# Shaping a minibinder against an Arabidopsis GST C-terminal domain protein

The target is a GST C-terminal domain-containing protein from Arabidopsis, possibly just one domain of it. Its binding site is a mostly helical surface, rich in hydrophobic side chains, with some loops and charged residues.

Target sequence: MNVGFVSMARADEKGREVLAEKARELIMYLEKELVGKDYFGGKTVGFLDFVAGSLIPFCLERGWEGIGLEVITEEKFPEFKKWVRNLEKVEIVKDCVPPREKHVEHMNYMTERVRSS

Starting binder, 84 residues with three helices at the interface: SEQAFLNRRADKILDILYKLMTSPDVPATDPNFIEVNSPILGFARNFLKKLVKKFRKKGDKKLGDDAQMALEANDKFTPRVFSQ

Backbone model:
């Protein structure tokens, strides 16, 4: 989540927890929207899945991991996690997702830059 | 109409995504926000560009158009954050 990415990177543990909870509130709207659906548009992947996928599981979550923070869990967001798995089953989507380990390492570097400035 | 209903639902989801990308303590115009977040939005943009290319190369016009719309939404979504 980049609502508070800089703030989370600079915050103490308690401040990060508050910001993470705010992010979870926003993600709960998406979780509820996905109940009974394979994709945001229903049974087939489309526009909304590409926008949300590009920003959250394949981008923001890796930023959160780079900070050392776990925001989205299977226990709290089972429909969201199922949706990510559905996205990754689309072969072209899977081929376009950045390599996770390098992406997280880059986000960790960006976190250290923010903390040093 | 049905199109208007779908547009409002999409707008709500896009608003949620915008709120996830911004901070009350670091507004979108803050240089630190832009500097730190441009690689994040750059990764998202590059992912969408690759989707457009690959779906179109496979001849999937519908998903190619959907990916192009997502790329355009991402560009609209971020003009206040990044110069393009």
């Amino acid at each position: 989540m980049n609502v508070g990415f800089v703030s989370m990177a600079r915050a103490d543990e308690k401040g990060r927890e508050v910001l993470a909870e705010k992010a979870r509130e926003l993600i709960m709207y998406l979780e509820k929207e996905l109940v009974g659906k394979d994709y945001f548009g229903g049974k087939t992947v489309g526009f909304l899945d590409f926008v949300a996928g590009s920003l959250i599981p394949f981008c923001l979550e890796r930023g959160w991991e780079g900070i050392g923070l776990e925001v989205i869990t299977e226990e709290k967001f089972p429909e969201f996690k199922k949706w990510v798995r559905n996205l990754e089953k689309v072969e072209i989507v899977k081929d376009c997702v950045p390599p996770r380990e390098k992406h997280v390492e880059h986000m960790n570097y960006m976190t250290e830059r923010v903390r040093s400035s | 109409s049905e199109q208007a209903f779908l547009n409002r639902r999409a707008d709500k989801i896009l608003d949620i995504l915008y709120k996830l990308m911004t901070s009350p303590d670091v507004p979108a115009t803050d240089p630190n926000f832009i500097e730190v977040n441009s690689p994040i939005l750059g990764f998202a943009r590059n992912f969408l560009k690759k989707l457009v290319k690959k779906f179109r190369k496979k001849g999937d016009k519908k998903l190619g158009d959907d990916a192009q719309m997502a790329l355009e939404a991402n560009d609209k979504f971020t003009p206040r954050v990044f110069s393009q």

Every structure here is computed, and every gain, loss or unchanged result is an estimate rather than a measurement. Each design makes its swaps in the parent sequence, the best so far, and is compared with it.

## Glutamate 35 to isoleucine, alanine 44 to glutamate

Binder Glu35 forms a salt bridge with target Arg113, and binder Ala44 touches target Ser54. What happens if one loses its charge and the other gains one?

Prediction: The modelled interface holds steady. Ile35 makes no lasting contact, while Glu44 adds target Leu55 and Cys59. The salt bridge may be dispensable, or the swaps may offset each other.

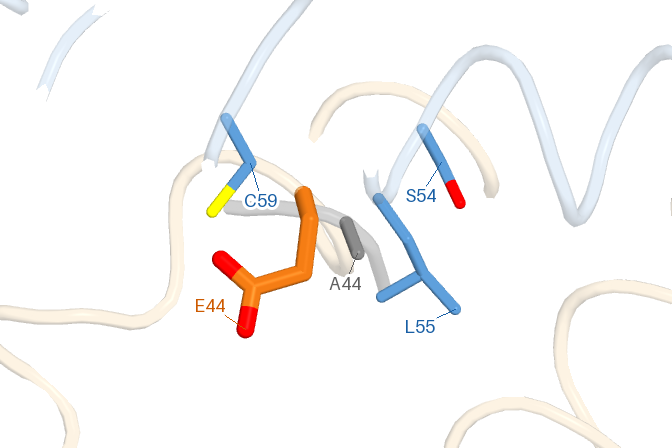
Alanine 44 to glutamate near Ser54, Leu55 and Cys59, with the old side chain gray, the new one orange and target residues blue. These views use one predicted model apiece and draw its polar contacts as dashes; some don't hold up in repeat predictions, and the text doesn't count them.

## Leucine 20 to isoleucine, serine 23 to leucine

Binder Leu20 lies against target Ala23, Leu26, Ile27 and Ile56. In the following loop, binder Ser23 touches target Val3 and hydrogen-bonds to Ser7. How do isoleucine and leucine fare here?

Prediction: There is little change in the modelled interface. Ile20 retains only target Leu26, but Leu23 picks up target Ala23, perhaps compensating in part.

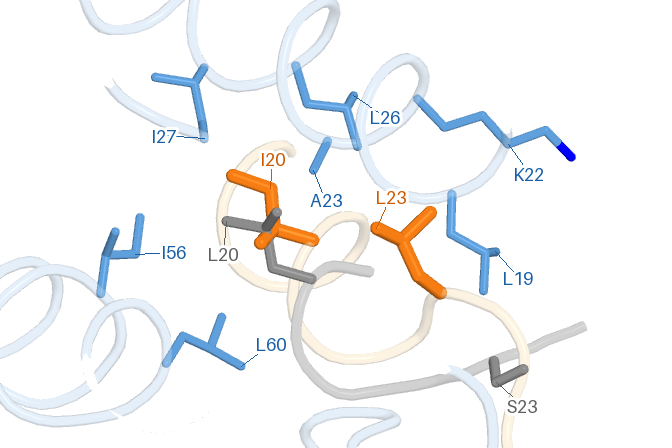
Leucine 20 to isoleucine and serine 23 to leucine, with target Ala23, Leu26, Ile27 and Ile56.

## Serine 23 to glycine, leucine 51 to isoleucine

Binder Ser23 bonds to target Ser7, while binder Leu51 sits among target Phe50, Ile92, Val93 and Cys96. What follows from removing the first side chain and reshaping the second?

Prediction: The modelled interface is about the same. Gly23 only grazes the target's N-terminus, and Ile51 keeps every partner but Val93. A similar hydrophobe seems sufficient at 51.

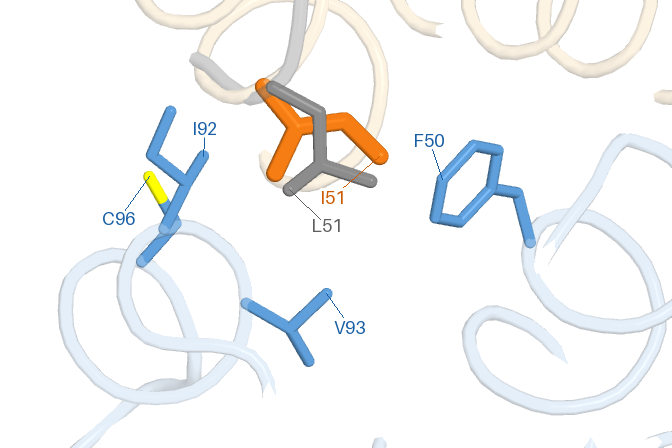
Leucine 51 to isoleucine, with target Phe50, Ile92, Val93 and Cys96.

## Leucine 20 to valine, aspartate 66 to tyrosine

Binder Leu20 occupies the patch around target Leu26, and binder Asp66, in helix 3, meets target Gly46, Phe47 and Phe50. What do a smaller hydrophobe and a new ring bring?

Prediction: They leave the modelled interface level. Val20 touches target Val3, Leu26, Leu60 and Trp64, and Tyr66 inherits the aspartate's neighbours. Both positions appear accommodating.

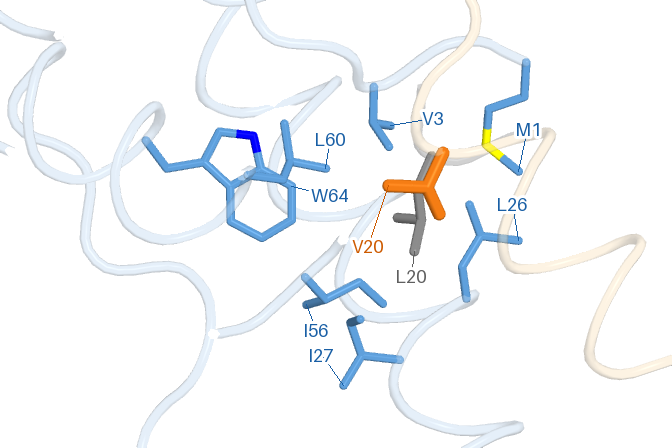
Leucine 20 to valine, with target Val3, Leu26, Leu60 and Trp64.

## Phenylalanine 55 to tyrosine, aspartate 75 to glutamate

Binder Phe55 rests on target Phe50 and Ile92, whereas binder Asp75 has no consistent partner. What comes of adding a hydroxyl to one and lengthening the other?

Prediction: The modelled interface improves greatly, and this design becomes the parent sequence. Tyr55 keeps the same partners and Glu75 still has none, so local contacts do not explain the gain, and neither swap can claim it alone.

The contacts of helix 1 change, however. Binder Leu6 gains target Phe47 and Leu48, and binder Arg9 gains Leu48, while binder Ile13 and Ile16 lose contacts with target Leu30, Phe40 and Tyr29. The helix may be better seated.

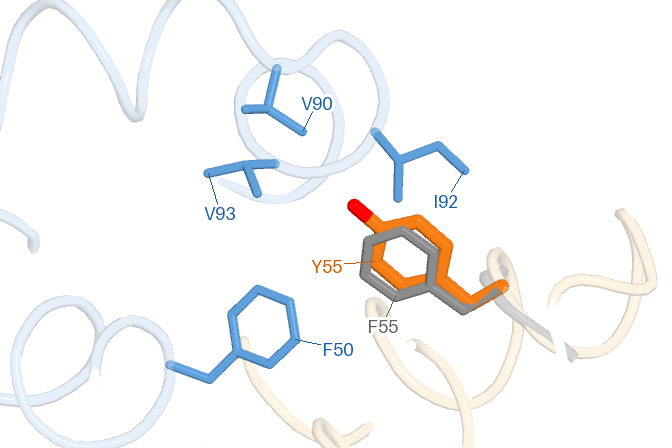
Phenylalanine 55 to tyrosine, with target Phe50, Val90, Ile92 and Val93.

## Phenylalanine 5 to glutamate, proline 39 to alanine

Binder Phe5 has no lasting target contact, and binder Pro39, within helix 2, touches target Met110. How does the interface respond to glutamate and alanine?

Prediction: The modelled interface improves, and both swaps enter the parent sequence. Glu5 remains unengaged and Ala39 still touches Met110, while a few contacts elsewhere disappear. The benefit may lie within the binder: alanine suits a helix better than proline, and glutamate suits solvent better than phenylalanine.

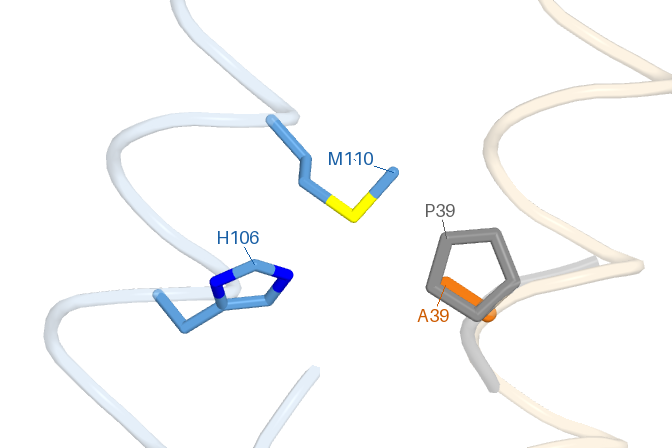
Proline 39 to alanine, with target His106 and Met110.

## Isoleucine 13 to tyrosine, lysine 19 to glutamate

Binder Ile13 contacts target Leu48 and Ala52. Binder Lys19 touches target Asn2 and Leu26 and bonds backbone to backbone with Val3. What do a ring and a reversed charge do?

Prediction: The modelled interface stays much as it is, so the parent sequence stands. Tyr13 reaches target Tyr29, Leu30, Phe40 and Leu48 and hydrogen-bonds to Glu33. Glu19 preserves the backbone bond, which needs no particular charge. Extra contacts do not guarantee a gain.

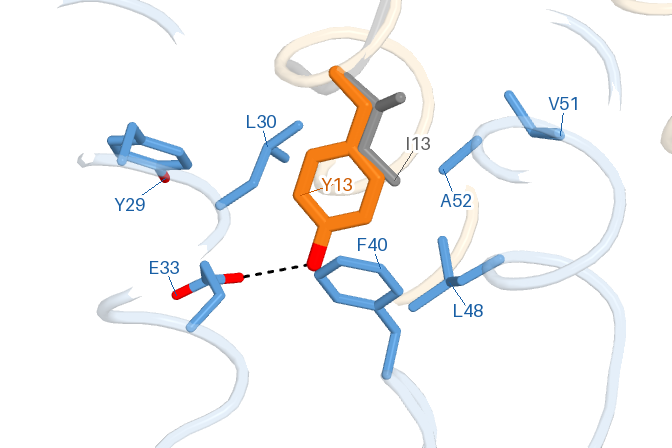
Isoleucine 13 to tyrosine, with target Tyr29, Leu30, Glu33, Phe40 and Leu48.

## Leucine 20 to methionine, leucine 63 to glutamate

Binder Leu20 now meets target Ala23, Leu26, Leu60 and Trp64, and binder Leu63 lies on target Val45 and Phe50. Do flexibility at one site and charge at the other matter?

Prediction: No clear shift appears in the modelled interface. Met20 trades target Ala23 for Ile27 and Ile56, and Glu63 only brushes the leucine's partners. Position 20 seems to accept several hydrophobic shapes.

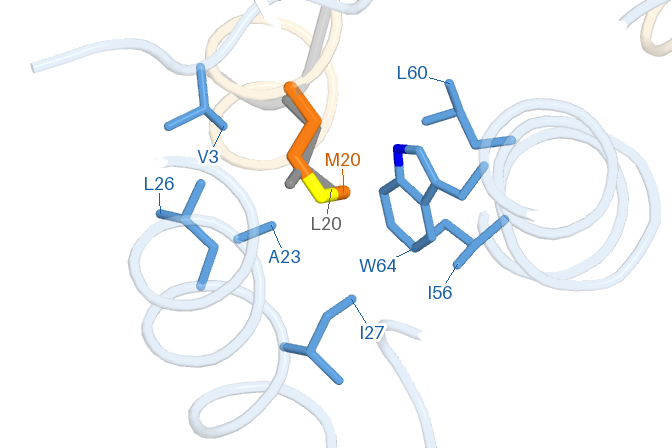
Leucine 20 to methionine, with target Leu26, Ile27, Ile56, Leu60 and Trp64.

## Phenylalanine 43 to glutamine, tyrosine 55 to leucine

Binder Phe43 leans on target His103 and His106, and binder Tyr55 on target Phe50 and Ile92. What is the effect of replacing both rings?

Prediction: The modelled interface is essentially unchanged. Gln43 turns to target Cys59 and Pro98, and Leu55 keeps only Ile92. This cautions against crediting the earlier gain to the tyrosine hydroxyl.

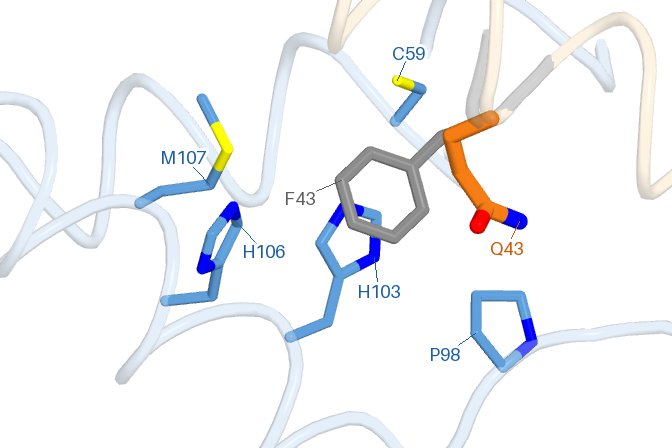
Phenylalanine 43 to glutamine, with target Cys59, Pro98, His103 and His106.

## Tyrosine 18 to leucine, aspartate 30 to glutamate

Binder Tyr18 skims target Asn2, and binder Asp30 forms a salt bridge with target Arg10. Where do leucine and a longer acid take us?

Prediction: The modelled interface neither improves nor deteriorates. Leu18 has no regular partner and Glu30 keeps the bridge, suggesting that either acid can reach Arg10.

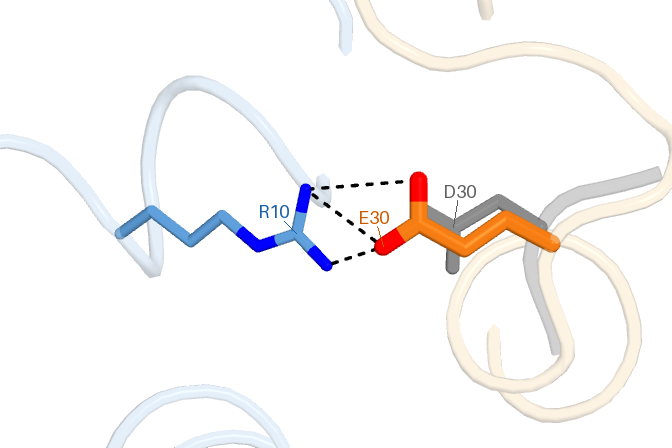
Aspartate 30 to glutamate, with target Arg10.

## Threonine 22 to histidine, phenylalanine 47 to isoleucine

Binder Thr22 hydrogen-bonds to target Asn2 and the Gly4 backbone. Binder Phe47 sits among target Ser54, Phe58, Val93, Cys96 and Val97. What if a ring is added at 22 and removed at 47?

Prediction: The modelled interface deteriorates sharply. Ile47 gains target Pro98 but loses Phe58 and Val93, and His22 touches target Asn2 and bonds backbone to backbone with Val3. Binder Leu6 also leaves target Phe47 and Leu48, and binder Arg9 loses its bond to the target's Phe40 backbone. Isoleucine plausibly underfills the ring's pocket, though the loop swap may share the blame.

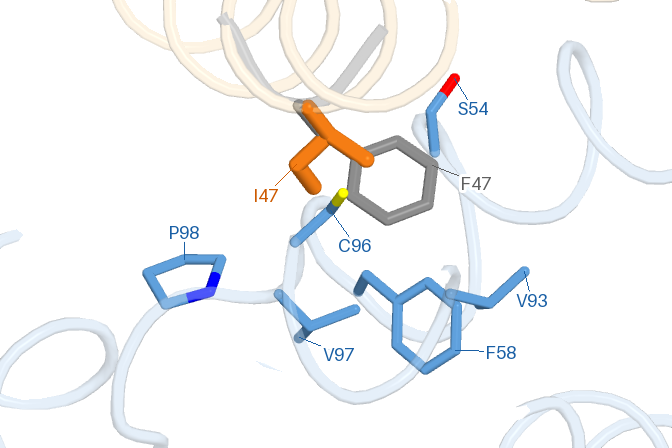
Phenylalanine 47 to isoleucine, with target Phe58, Val93, Cys96, Val97 and Pro98.

## Asparagine 7 to arginine, lysine 50 to alanine

Binder Asn7 scarcely reaches target Phe47, and binder Lys50 touches target Cys96. Does moving a positive charge from 50 to 7 register?

Prediction: The modelled interface remains comparable. Arg7 finds no stable partner and Ala50 still meets Cys96, so that contact apparently needs no long side chain.

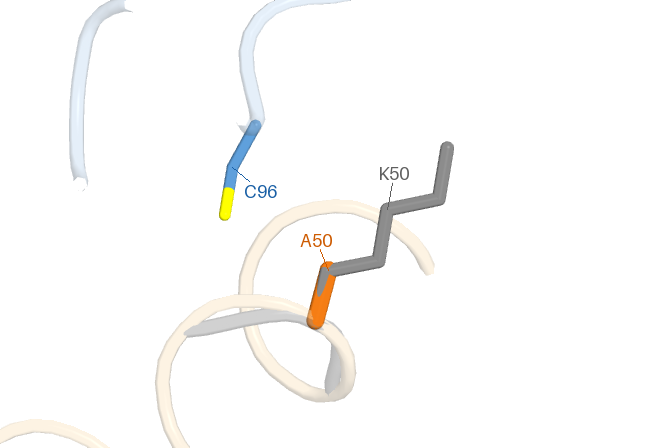
Lysine 50 to alanine, with target Cys96.

## Valine 36 to isoleucine, leucine 48 to isoleucine

Binder Val36 contacts target Phe5 and Val6, and binder Leu48 contacts target Phe50 and Ser54. How does isoleucine serve at both?

Prediction: The result is an equivalent modelled interface. Ile36 adds target Met110 and Val114, while Ile48 gives up Phe50. The gain and loss may cancel.

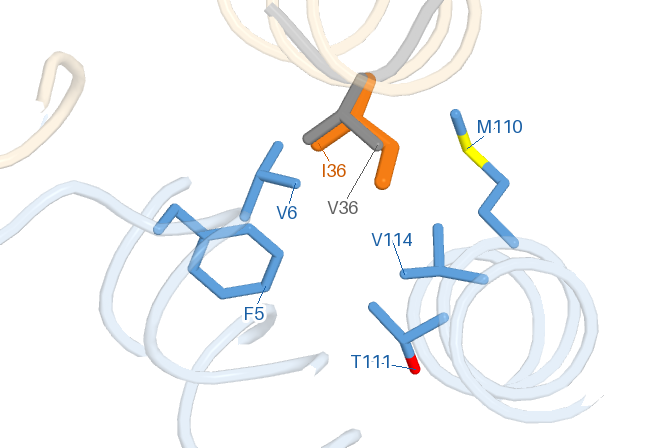
Valine 36 to isoleucine, with target Phe5, Val6, Met110 and Val114.

## Alanine 39 to serine, alanine 44 to serine

Binder Ala39 touches target Met110, and binder Ala44 touches target Ser54 and Leu55. What difference do two hydroxyls make?

Prediction: The modelled interface hardly moves. Ser39 hydrogen-bonds to target His106, and Ser44 to target Ser54. These bonds may merely repay the cost of taking hydroxyls out of water.

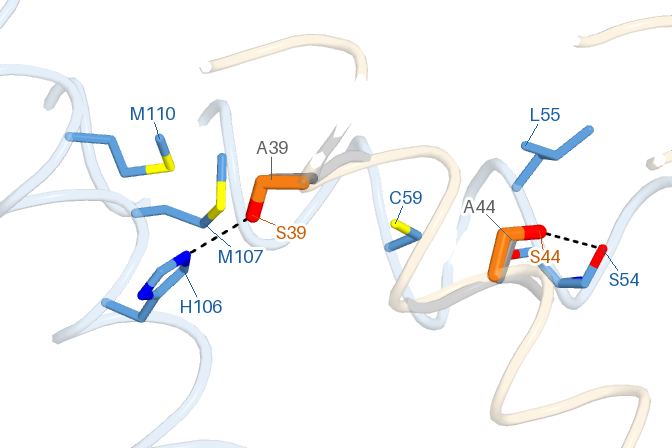
Alanine 39 to serine and alanine 44 to serine, with target Ser54, Leu55, His106 and Met110.

## Leucine 14 to asparagine, leucine 17 to isoleucine

Binder Leu14 meets target Val51, and binder Leu17 meets target Leu55 and Ile56. What happens when one turns polar and the other changes its branching?

Prediction: Overall, the modelled interface holds. Asn14 makes only glancing contact, but Ile17 retains both partners. Position 14 probably contributes little.

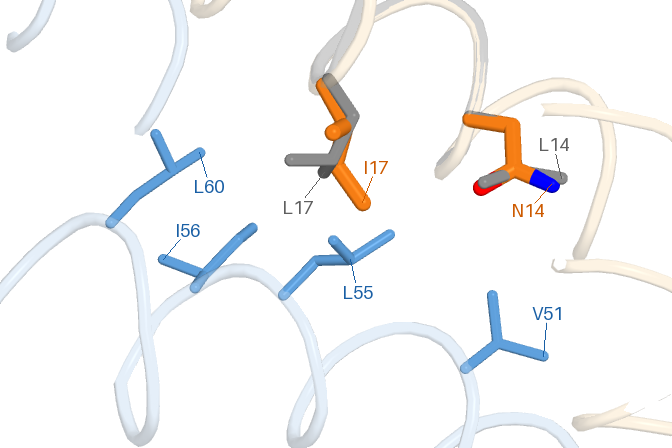
Leucine 14 to asparagine and leucine 17 to isoleucine, with target Val51, Leu55 and Ile56.

## Valine 26 to aspartate, asparagine 32 to aspartate

Binder Val26 rests on target Val6, while binder Asn32 touches target Val114 and hydrogen-bonds to Ser117. How are two acids received?

Prediction: The modelled interface comes out even. Both form salt bridges with target Arg10. Asp26 keeps Val6 and bonds to target Ser7, but binder Ser23 and Asp25 lose their bonds to it. This looks like one polar network replacing another.

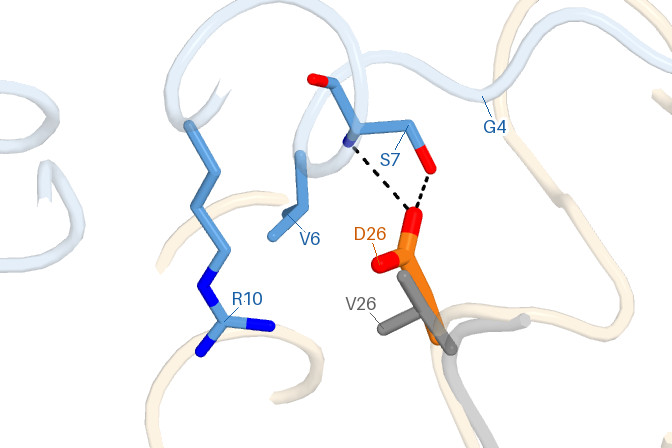
Valine 26 to aspartate, with target Val6, Ser7 and Arg10.

## Alanine 10 to serine, valine 26 to serine

Binder Ala10 lies against target Phe47, and binder Val26 against target Val6. What does serine do in these places?

Prediction: A large deterioration follows in the modelled interface. Ser10 shifts to target Leu48, and Ser26 has no steady contact. Binder Leu6 and Arg9 again lose their holds on target Phe47, Leu48 and the Phe40 backbone. A hydroxyl at 10 may unsettle this hydrophobic seat, or losing Val6 may loosen the loop. The paired swaps leave this open.

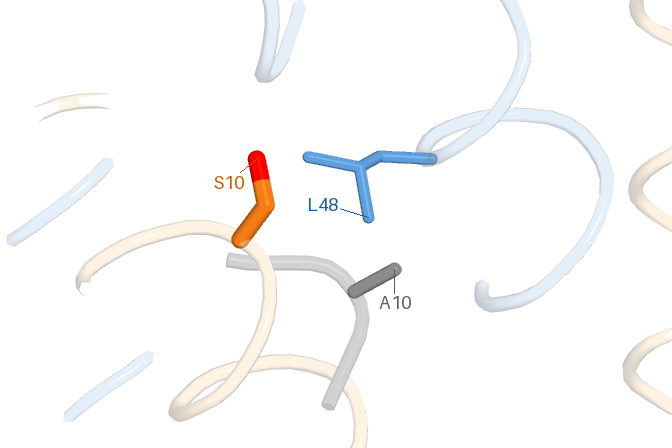
Alanine 10 to serine beside target Leu48, with the old binder laid onto the new pose.

## What this target wants from a binder

The best design carries Glu5, Ala39, Tyr55 and Glu75. Its modelled interface is confidently predicted and far better than the starting one.

Final sequence: SEQAELNRRADKILDILYKLMTSPDVPATDPNFIEVNSAILGFARNFLKKLVKKYRKKGDKKLGDDAQMALEANEKFTPRVFSQ

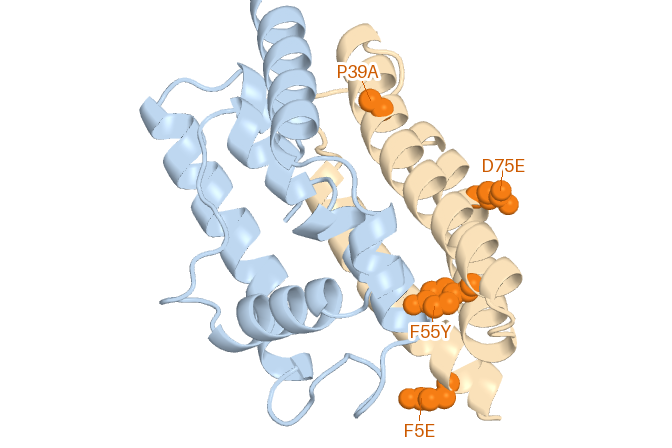
The final complex, with the target pale blue, the binder pale orange and the side chains that differ from the start as orange spheres.

The predictions favor a broad hydrophobic face. In binder helix 1, that means Leu6 and a small, nonpolar Ala10 against target Phe47 and Leu48, with adaptable hydrophobes at 13, 17 and 20. Contact between binder Leu6 and that patch appears with the large gain and vanishes in both large losses.

In helix 2, they favor phenylalanine at 47 beside target Phe58 and Val93, leucine or isoleucine at 48 and 51, and alanine or serine at 39. Tyrosine or leucine at 55 covers target Ile92, while helix 3 lies across target Phe47 and Phe50. In the binder's loop, either acid at 30 pairs with target Arg10, and valine or aspartate at 26 maintains contact with target Val6.

The combinations predicted to be harmful are histidine 22 with isoleucine 47, and serines at both 10 and 26. Added hydrogen bonds and salt bridges bring no clear predicted gain here, so the seating of the helices appears to deserve attention first.